Engineer: The target is YahA, or possibly one domain of it. Where does our 77-residue minibinder sit?

Analyst: Across several strands and the neighbouring loops and helices. Everything said here about binding, structures and outcomes alike, is computed rather than measured.

Engineer: The target sequence is: MIAKTILEQMGGHRFAAMTGSKNFIDLGIGLQMSLARNMTSANRLKVILDEVTDTYTMCFYRQSVTKNFGIKVKEIAKFEGVYFDMLQSIFTQVTGLYTRF

The starting binder is: EKLSPEELERAKRLLSMIEKIEEAKKNGELSSFNEDGNELVIPKAFGSDPEEAEILSILLENYDEIKDRIKKALKKQ

Predicted complex (target, then binder):
């Protein structure tokens, strides 16, 4: 399962415990999560596998529900061509939250 | 005020997804995390539509508040 592999590559349980990330959702080709308070306004992260290049796209964004039951999405930062061993470094660079000791 | 047909459809869709989440929670099917190597249950979005994953993520975080807002709006119809 691609979503589980992504979560494991990000640090699995330790990642969730250290960063406060939660509500992980399997996207079929990726993983979505809710972010804790961090140094940006982002409250969501999507990590999507690009099967052609075997790299990830990381999209940090803010999501909210509008008064008329619409969903508003604002991109905060996006990284393409990300190799699995850079997932944690980029996460910390964007959010300021450490994924390991 | 009365909701437009589009707003009403969105409100009904959100309520339907809340009910699915409540059923999954009752059944222990919402994601859990286990350090000891047990399978992590990561709920799949209710289809391949990325918008449904956004809806699910919101409802996992704040579904009681959104549920109340929806019910109040639907009573006004």
């Amino acid at each position: 399962m691609i979503a589980k592999t992504i979560l494991e590559q990000m640090g699995g349980h330790r990642f969730a415990a250290m960063t406060g990330s939660k509500n992980f959702i399997d996207l079929g080709i990726g993983l979505q999560m809710s972010l804790a308070r961090n140094m940006t306004s982002a409250n969501r992260l999507k990590v999507i596998l690009d099967e052609v290049t075997d790299t990830y796209t990381m999209c940090f964004y803010r999501q909210s529900v509008t008064k008329n039951f619409g969903i508003k999405v604002k991109e905060i930062a996006k990284f393409e061509g990300v190799y699995f061993d850079m997932l944690q470094s980029i996460f910390t660079q964007v959010t300021g939250l450490y994924t390991r000791f | 005020e009365k909701l437009s047909p589009e707003e009403l459809e969105r409100a009904k869709r959100l309520l339907s997804m809340i009910e699915k989440i409540e059923e999954a929670k009752k059944n222990g099917e919402l994601s859990s995390f286990n350090e000891d190597g047990n399978e992590l249950v990561i709920p799949k979005a209710f289809g391949s539509d990325p918008e449904e994953a956004e809806i699910l993520s919101i409802l996992l975080e704040n579904y009681d508040e959104i549920k109340d807002r929806i019910k109040k709006a639907l009573k006004k119809q």

What does L3V do to the binder?

Analyst: L3, in a loop, rests against target F69. The mutant comes out level with the start in the prediction and is not kept. Valine has no stable contact, while binder R69 now meets F69, perhaps compensating.

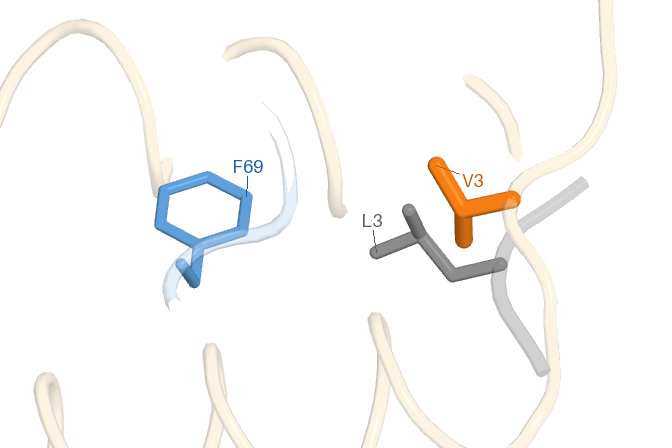
L3V beside target F69, with the old side chain gray, the new one orange and target residues blue. In every panel, a dashed line is a polar contact in that particular model; the discussion ignores those that don't recur across predictions.

Engineer: What about S32P with P43Q?

Analyst: Both are loop positions. S32 has no lasting contact, and P43 forms a backbone hydrogen bond with target D26. Predicted binding is essentially unchanged, so the start remains the current lead. Q43 bonds to the backbone of target F24 and D26, but binder A45 loses its D26 bond, possibly an even trade.

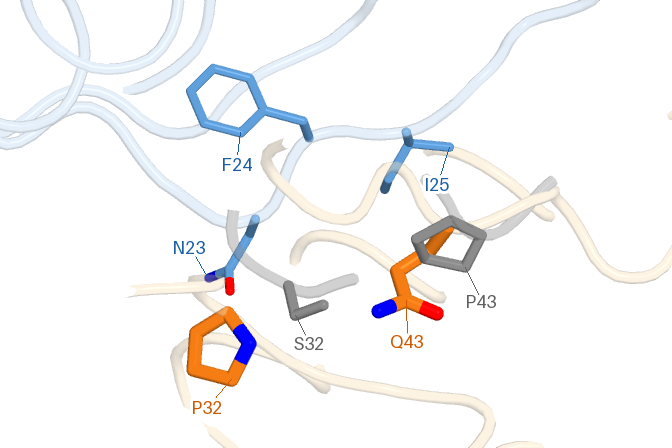
P43Q and S32P, with target N23, F24 and I25.

Engineer: And S32P together with F33M and L40S?

Analyst: In that loop, S32 and F33 lack stable contacts, while L40 lies against target L7. This mutant comes out ahead in the prediction and becomes the current lead. P32 still has no partner, M33 grazes target H13, and S40 grazes target F24. Binder E39 trades its salt bridge with target K4 for a hydrogen bond to target H13 and packing against H13 and A16. The loop may settle more favorably, though no single replacement can take the credit.

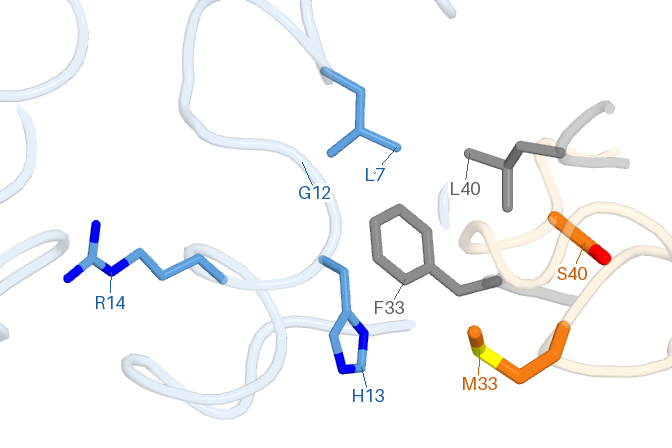
F33M and L40S, with target L7, G12, H13 and R14.

Engineer: How does E54K fare?

Analyst: E54, in the second helix, forms a salt bridge with target K46 and hydrogen bonds with target Q32, Y61 and Q63. The replacement is predicted to weaken binding and is dropped. Lysine keeps a backbone bond to Q63 and lies against target Q63, I71 and V73, but the side-chain bonds disappear. A positive charge probably suits the neighbourhood of K46 poorly.

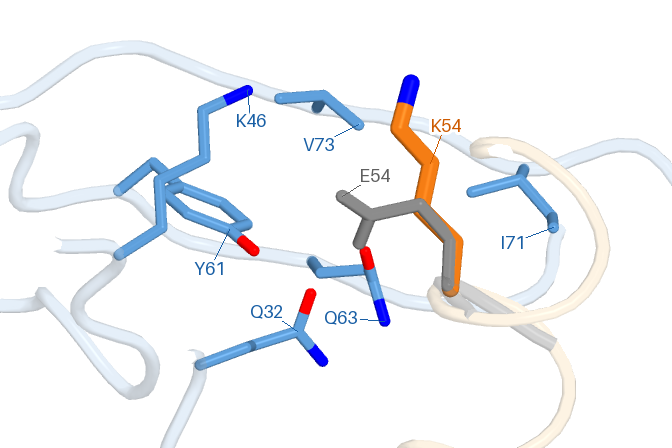
E54K amid target Q32, K46, Y61, Q63, I71 and V73.

Engineer: What happens with E7Q, L56R and I70V?

Analyst: E7, in the first helix, touches target N68. In the second, L56 meets target I25 and I70 meets target F69. The mutant falls far behind in the prediction and is discarded. It cannot be placed reliably on the target, so there are no new contacts to interpret. A charged arginine beside nonpolar I25 could be costly, but its effect is not isolated.

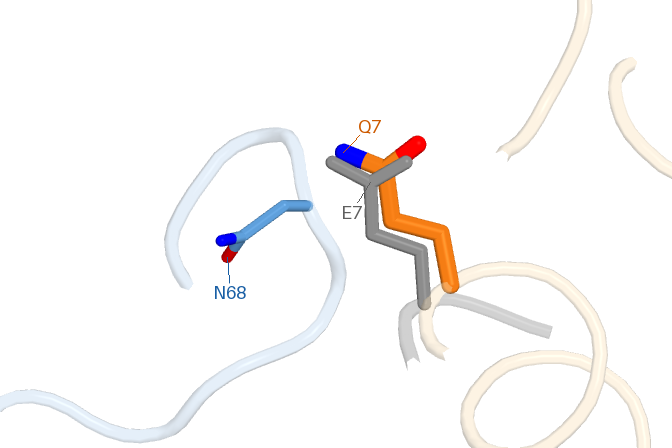
E7Q beside target N68.

Engineer: What does E61D do?

Analyst: E61, in the second helix, has a salt bridge with target R44. The modelled interaction gets stronger, making this the current lead. Aspartate keeps that bridge, adds another with target K22 and hydrogen-bonds to target N23. The shorter side chain seems to position the same charge better among these polar groups.

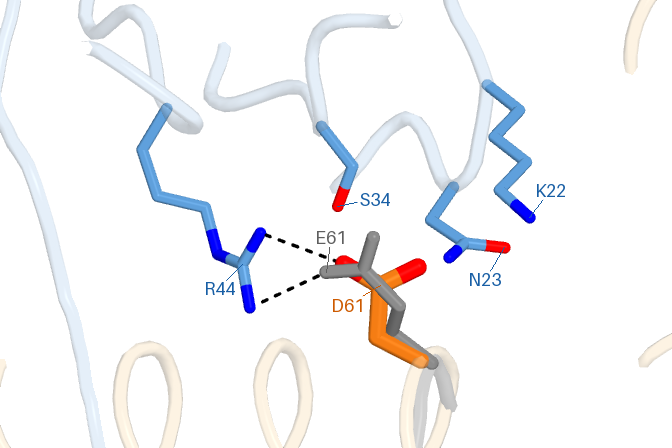
E61D with target K22, N23, S34 and R44.

Engineer: And A53Y?

Analyst: A53, in the same helix, only brushes target I25, L27 and Q32. The modelled interface deteriorates, so alanine stays. Tyrosine leans on L27, which does not explain the result, though its ring may be too bulky here.

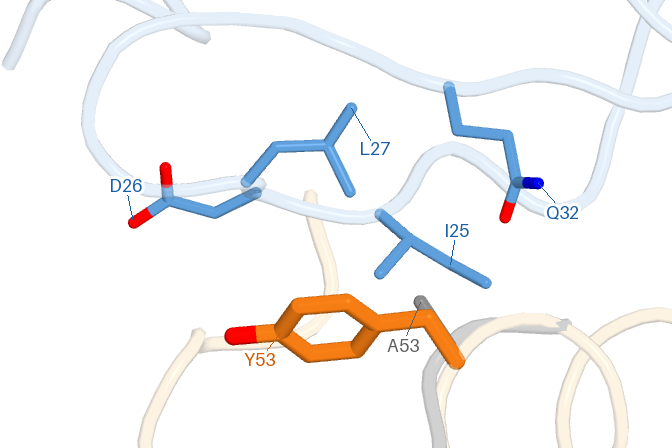
A53Y with target I25, D26, L27 and Q32.

Engineer: What does E54K do now that the binder carries D61?

Analyst: E54 still bonds to target Q32, K46, Y61 and Q63, and also touches target I71. The mutant comes out behind in the prediction and is set aside. Lysine contacts only Q63, and binder D61 loses its bridge to target K22, suggesting that the disturbance spreads along the helix.

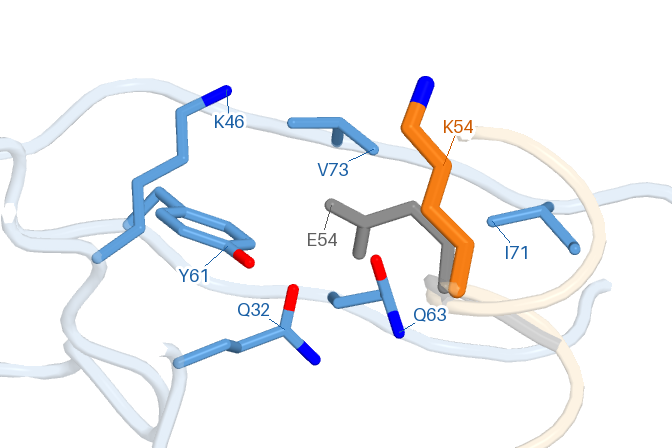
E54K with target Q32, K46, Y61, Q63, I71 and V73.

Engineer: How about K44H, L60E and R69K?

Analyst: Loop residue K44 lies against target D26 and G28. In the second helix, L60 touches target N23, and R69 bonds to the backbone of target T66. Predicted binding holds about steady, and the current lead stays. H44 hydrogen-bonds to D26 and E60 pairs with target R44, but K69 merely skims target F69, and binder E54 loses its bridge to target K46. Gains and losses may cancel.

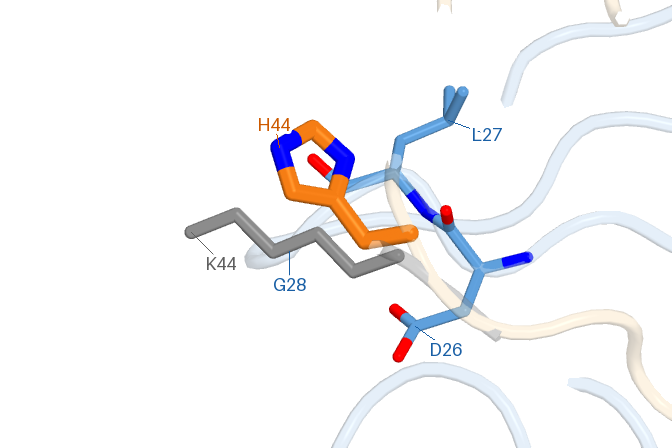
K44H beside target D26, L27 and G28.

Engineer: What about S57V, I58L and D61W?

Analyst: All are in the second helix. S57 hydrogen-bonds to target R44 and Q63, I58 fits against target Q63, V65 and I71, and D61 bonds to target K22, N23 and R44. Together the replacements are predicted to weaken binding, and none is kept. V57 touches target I25 and Q32, L58 packs much as isoleucine does, and W61 retains only N23. Losing the salt bridges and serine's hydrogen bonds is a plausible cause, though the effects cannot be separated.

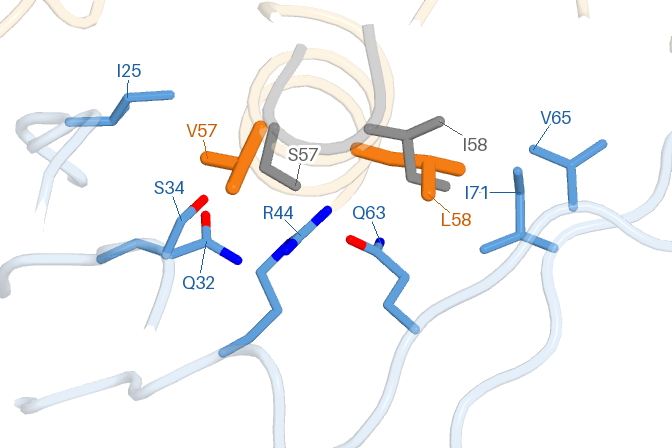
I58L and S57V, with target I25, Q32, S34, R44, Q63, V65 and I71.

Engineer: And E39K with K44V?

Analyst: In the loop, E39 hydrogen-bonds to target H13 and rests against target H13, A16 and F24, while K44 meets target D26 and G28. The modelled interaction gets weaker, so both are dropped. K39 keeps only packing against H13, and V44 has no stable contact. Either loss could loosen the loop.

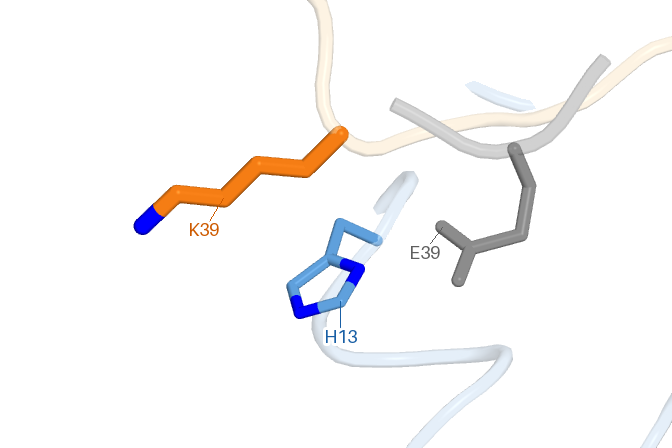
E39K beside target H13, with the old binder laid onto the new pose.

Engineer: What does N38V do?

Analyst: N38 is a loop residue without a consistent target contact. This mutant comes out behind in the prediction, and asparagine stays. Valine has no such contact either, so the interface offers no explanation. Asparagine may allow a loop shape that branched valine resists.

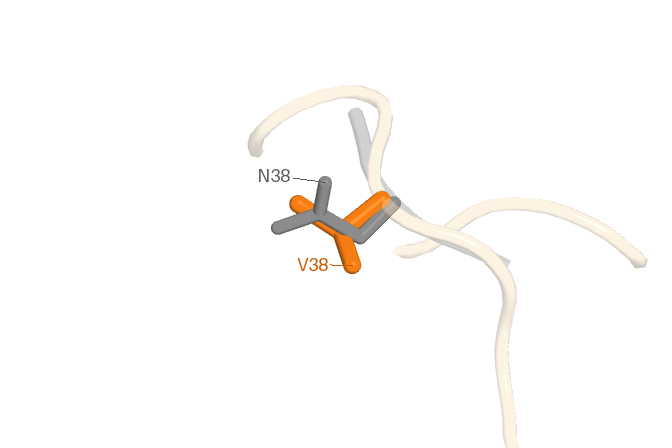
N38V, with no target residue close enough to be drawn.

Engineer: How do I42L and Y63G fare?

Analyst: Loop residue I42 makes backbone hydrogen bonds with target F24 and D26 and touches target I25. Y63, in the second helix, has no lasting contact. The modelled interface improves, and this becomes the current lead. L42 keeps the backbone bonds without touching I25, and G63 has no partner. Binder S57 gains a bond to target Q32 and binder I58 meets target R44, while binder E54 loses its bond to target Y61 and reaches Q32 through a backbone bond instead. A small repositioning may help, but neither replacement can be credited alone.

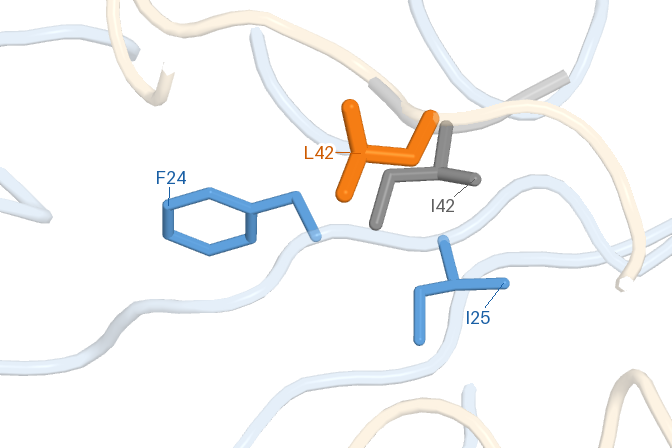
I42L beside target F24 and I25.

Engineer: What about S57T with R69A?

Analyst: In the second helix, S57 hydrogen-bonds to target Q32 and R44. R69 bonds to the backbone of target V65 and T66 and lies against target F69. The pair is predicted to weaken binding and is not kept. Threonine keeps the R44 bond but only packs against Q32, and alanine just brushes F69. Lost hydrogen bonds at either position may be responsible.

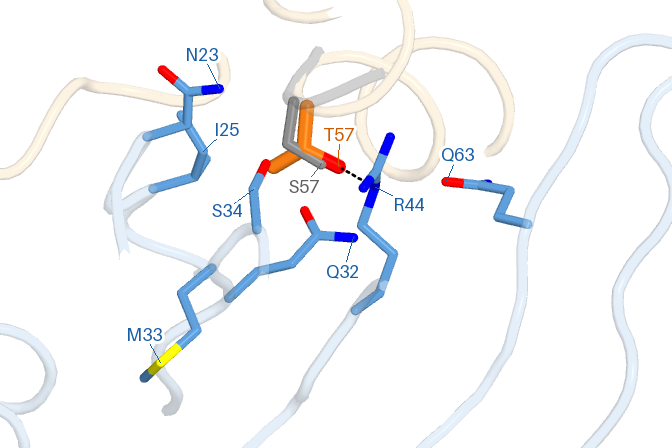
S57T with nearby target residues including I25, Q32, R44 and Q63.

Engineer: And E54K on this current lead?

Analyst: Here E54 has backbone bonds to target Q32 and Q63, plus the salt bridge with target K46. The modelled interaction weakens, so glutamate stays. Lysine retains only the Q63 backbone bond. The K46 bridge is lost with this replacement in every background, which points to charge pairing as the likely reason.

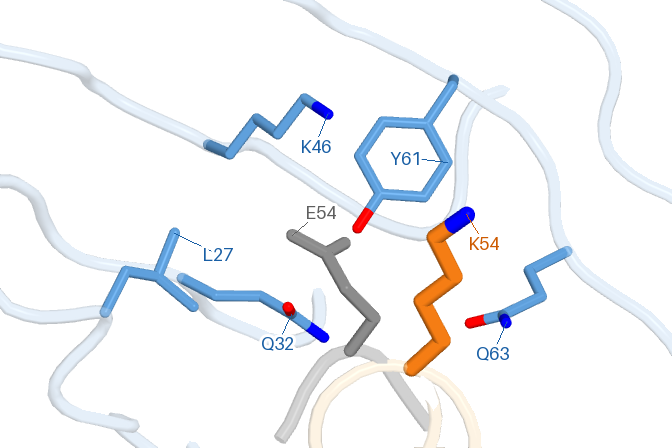
E54K with target L27, Q32, K46, Y61 and Q63.

Engineer: What happens with L14E and V41L?

Analyst: L14, in the first helix, touches target F69, and loop residue V41 nestles among target K4, F24, I25 and D26. The modelled interface deteriorates sharply, and the mutant is discarded. E14 still meets F69, while L41 touches only target A3 and K4. A charge against an aromatic ring could be costly, as could a leucine too long for valine's place.

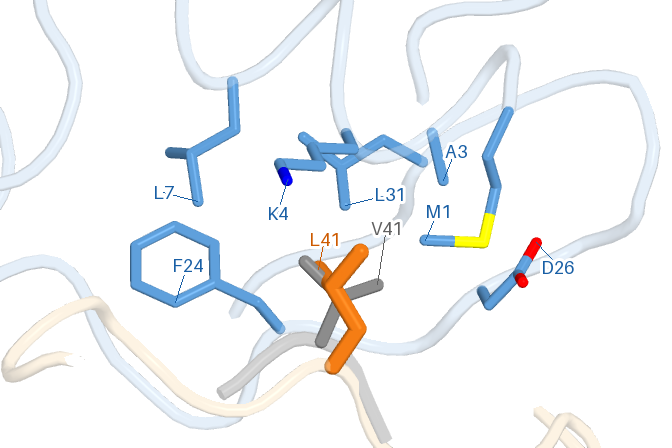
V41L with nearby target residues including A3, K4, F24 and D26.

Engineer: Which design is best overall?

Analyst: The one carrying S32P, F33M, L40S, I42L, E61D and Y63G. It comes out far ahead of the start in the prediction, with a confidently modelled interface.

Its sequence is: EKLSPEELERAKRLLSMIEKIEEAKKNGELSPMNEDGNESVLPKAFGSDPEEAEILSILLDNGDEIKDRIKKALKKQ

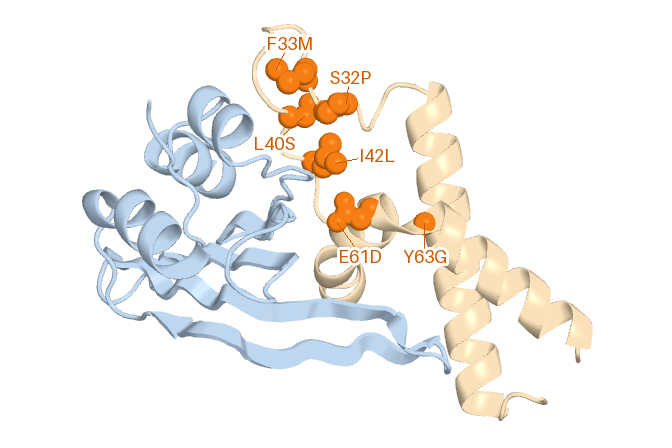
The whole final complex, with the target pale blue, the binder pale orange and side chains that differ from the start as orange spheres.

Engineer: So what does this target want from a binder?

Analyst: Most clearly, the predictions favor acidic side chains on the second helix: glutamate at 54 facing target K46, and aspartate at 61 reaching target K22 and R44. With less certainty, since the evidence comes from combined replacements, they favor serine at binder position 57 for hydrogen bonds and arginine at 69 to reach the target backbone.

In the binder's loop, the favored arrangement has E39 against target H13, compact V41 against target F24 and I25, and backbone bonds from positions 42 and 44 to target D26. Nonpolar binder residues supply packing, with L14 and I70 around target F69 and L56 on target I25.

The predictions disfavor lysine at binder position 54, tyrosine at 53 and valine at 38. Charges at 14 or 56 also call for caution, since each appears, alongside other replacements, in a mutant with a large predicted loss.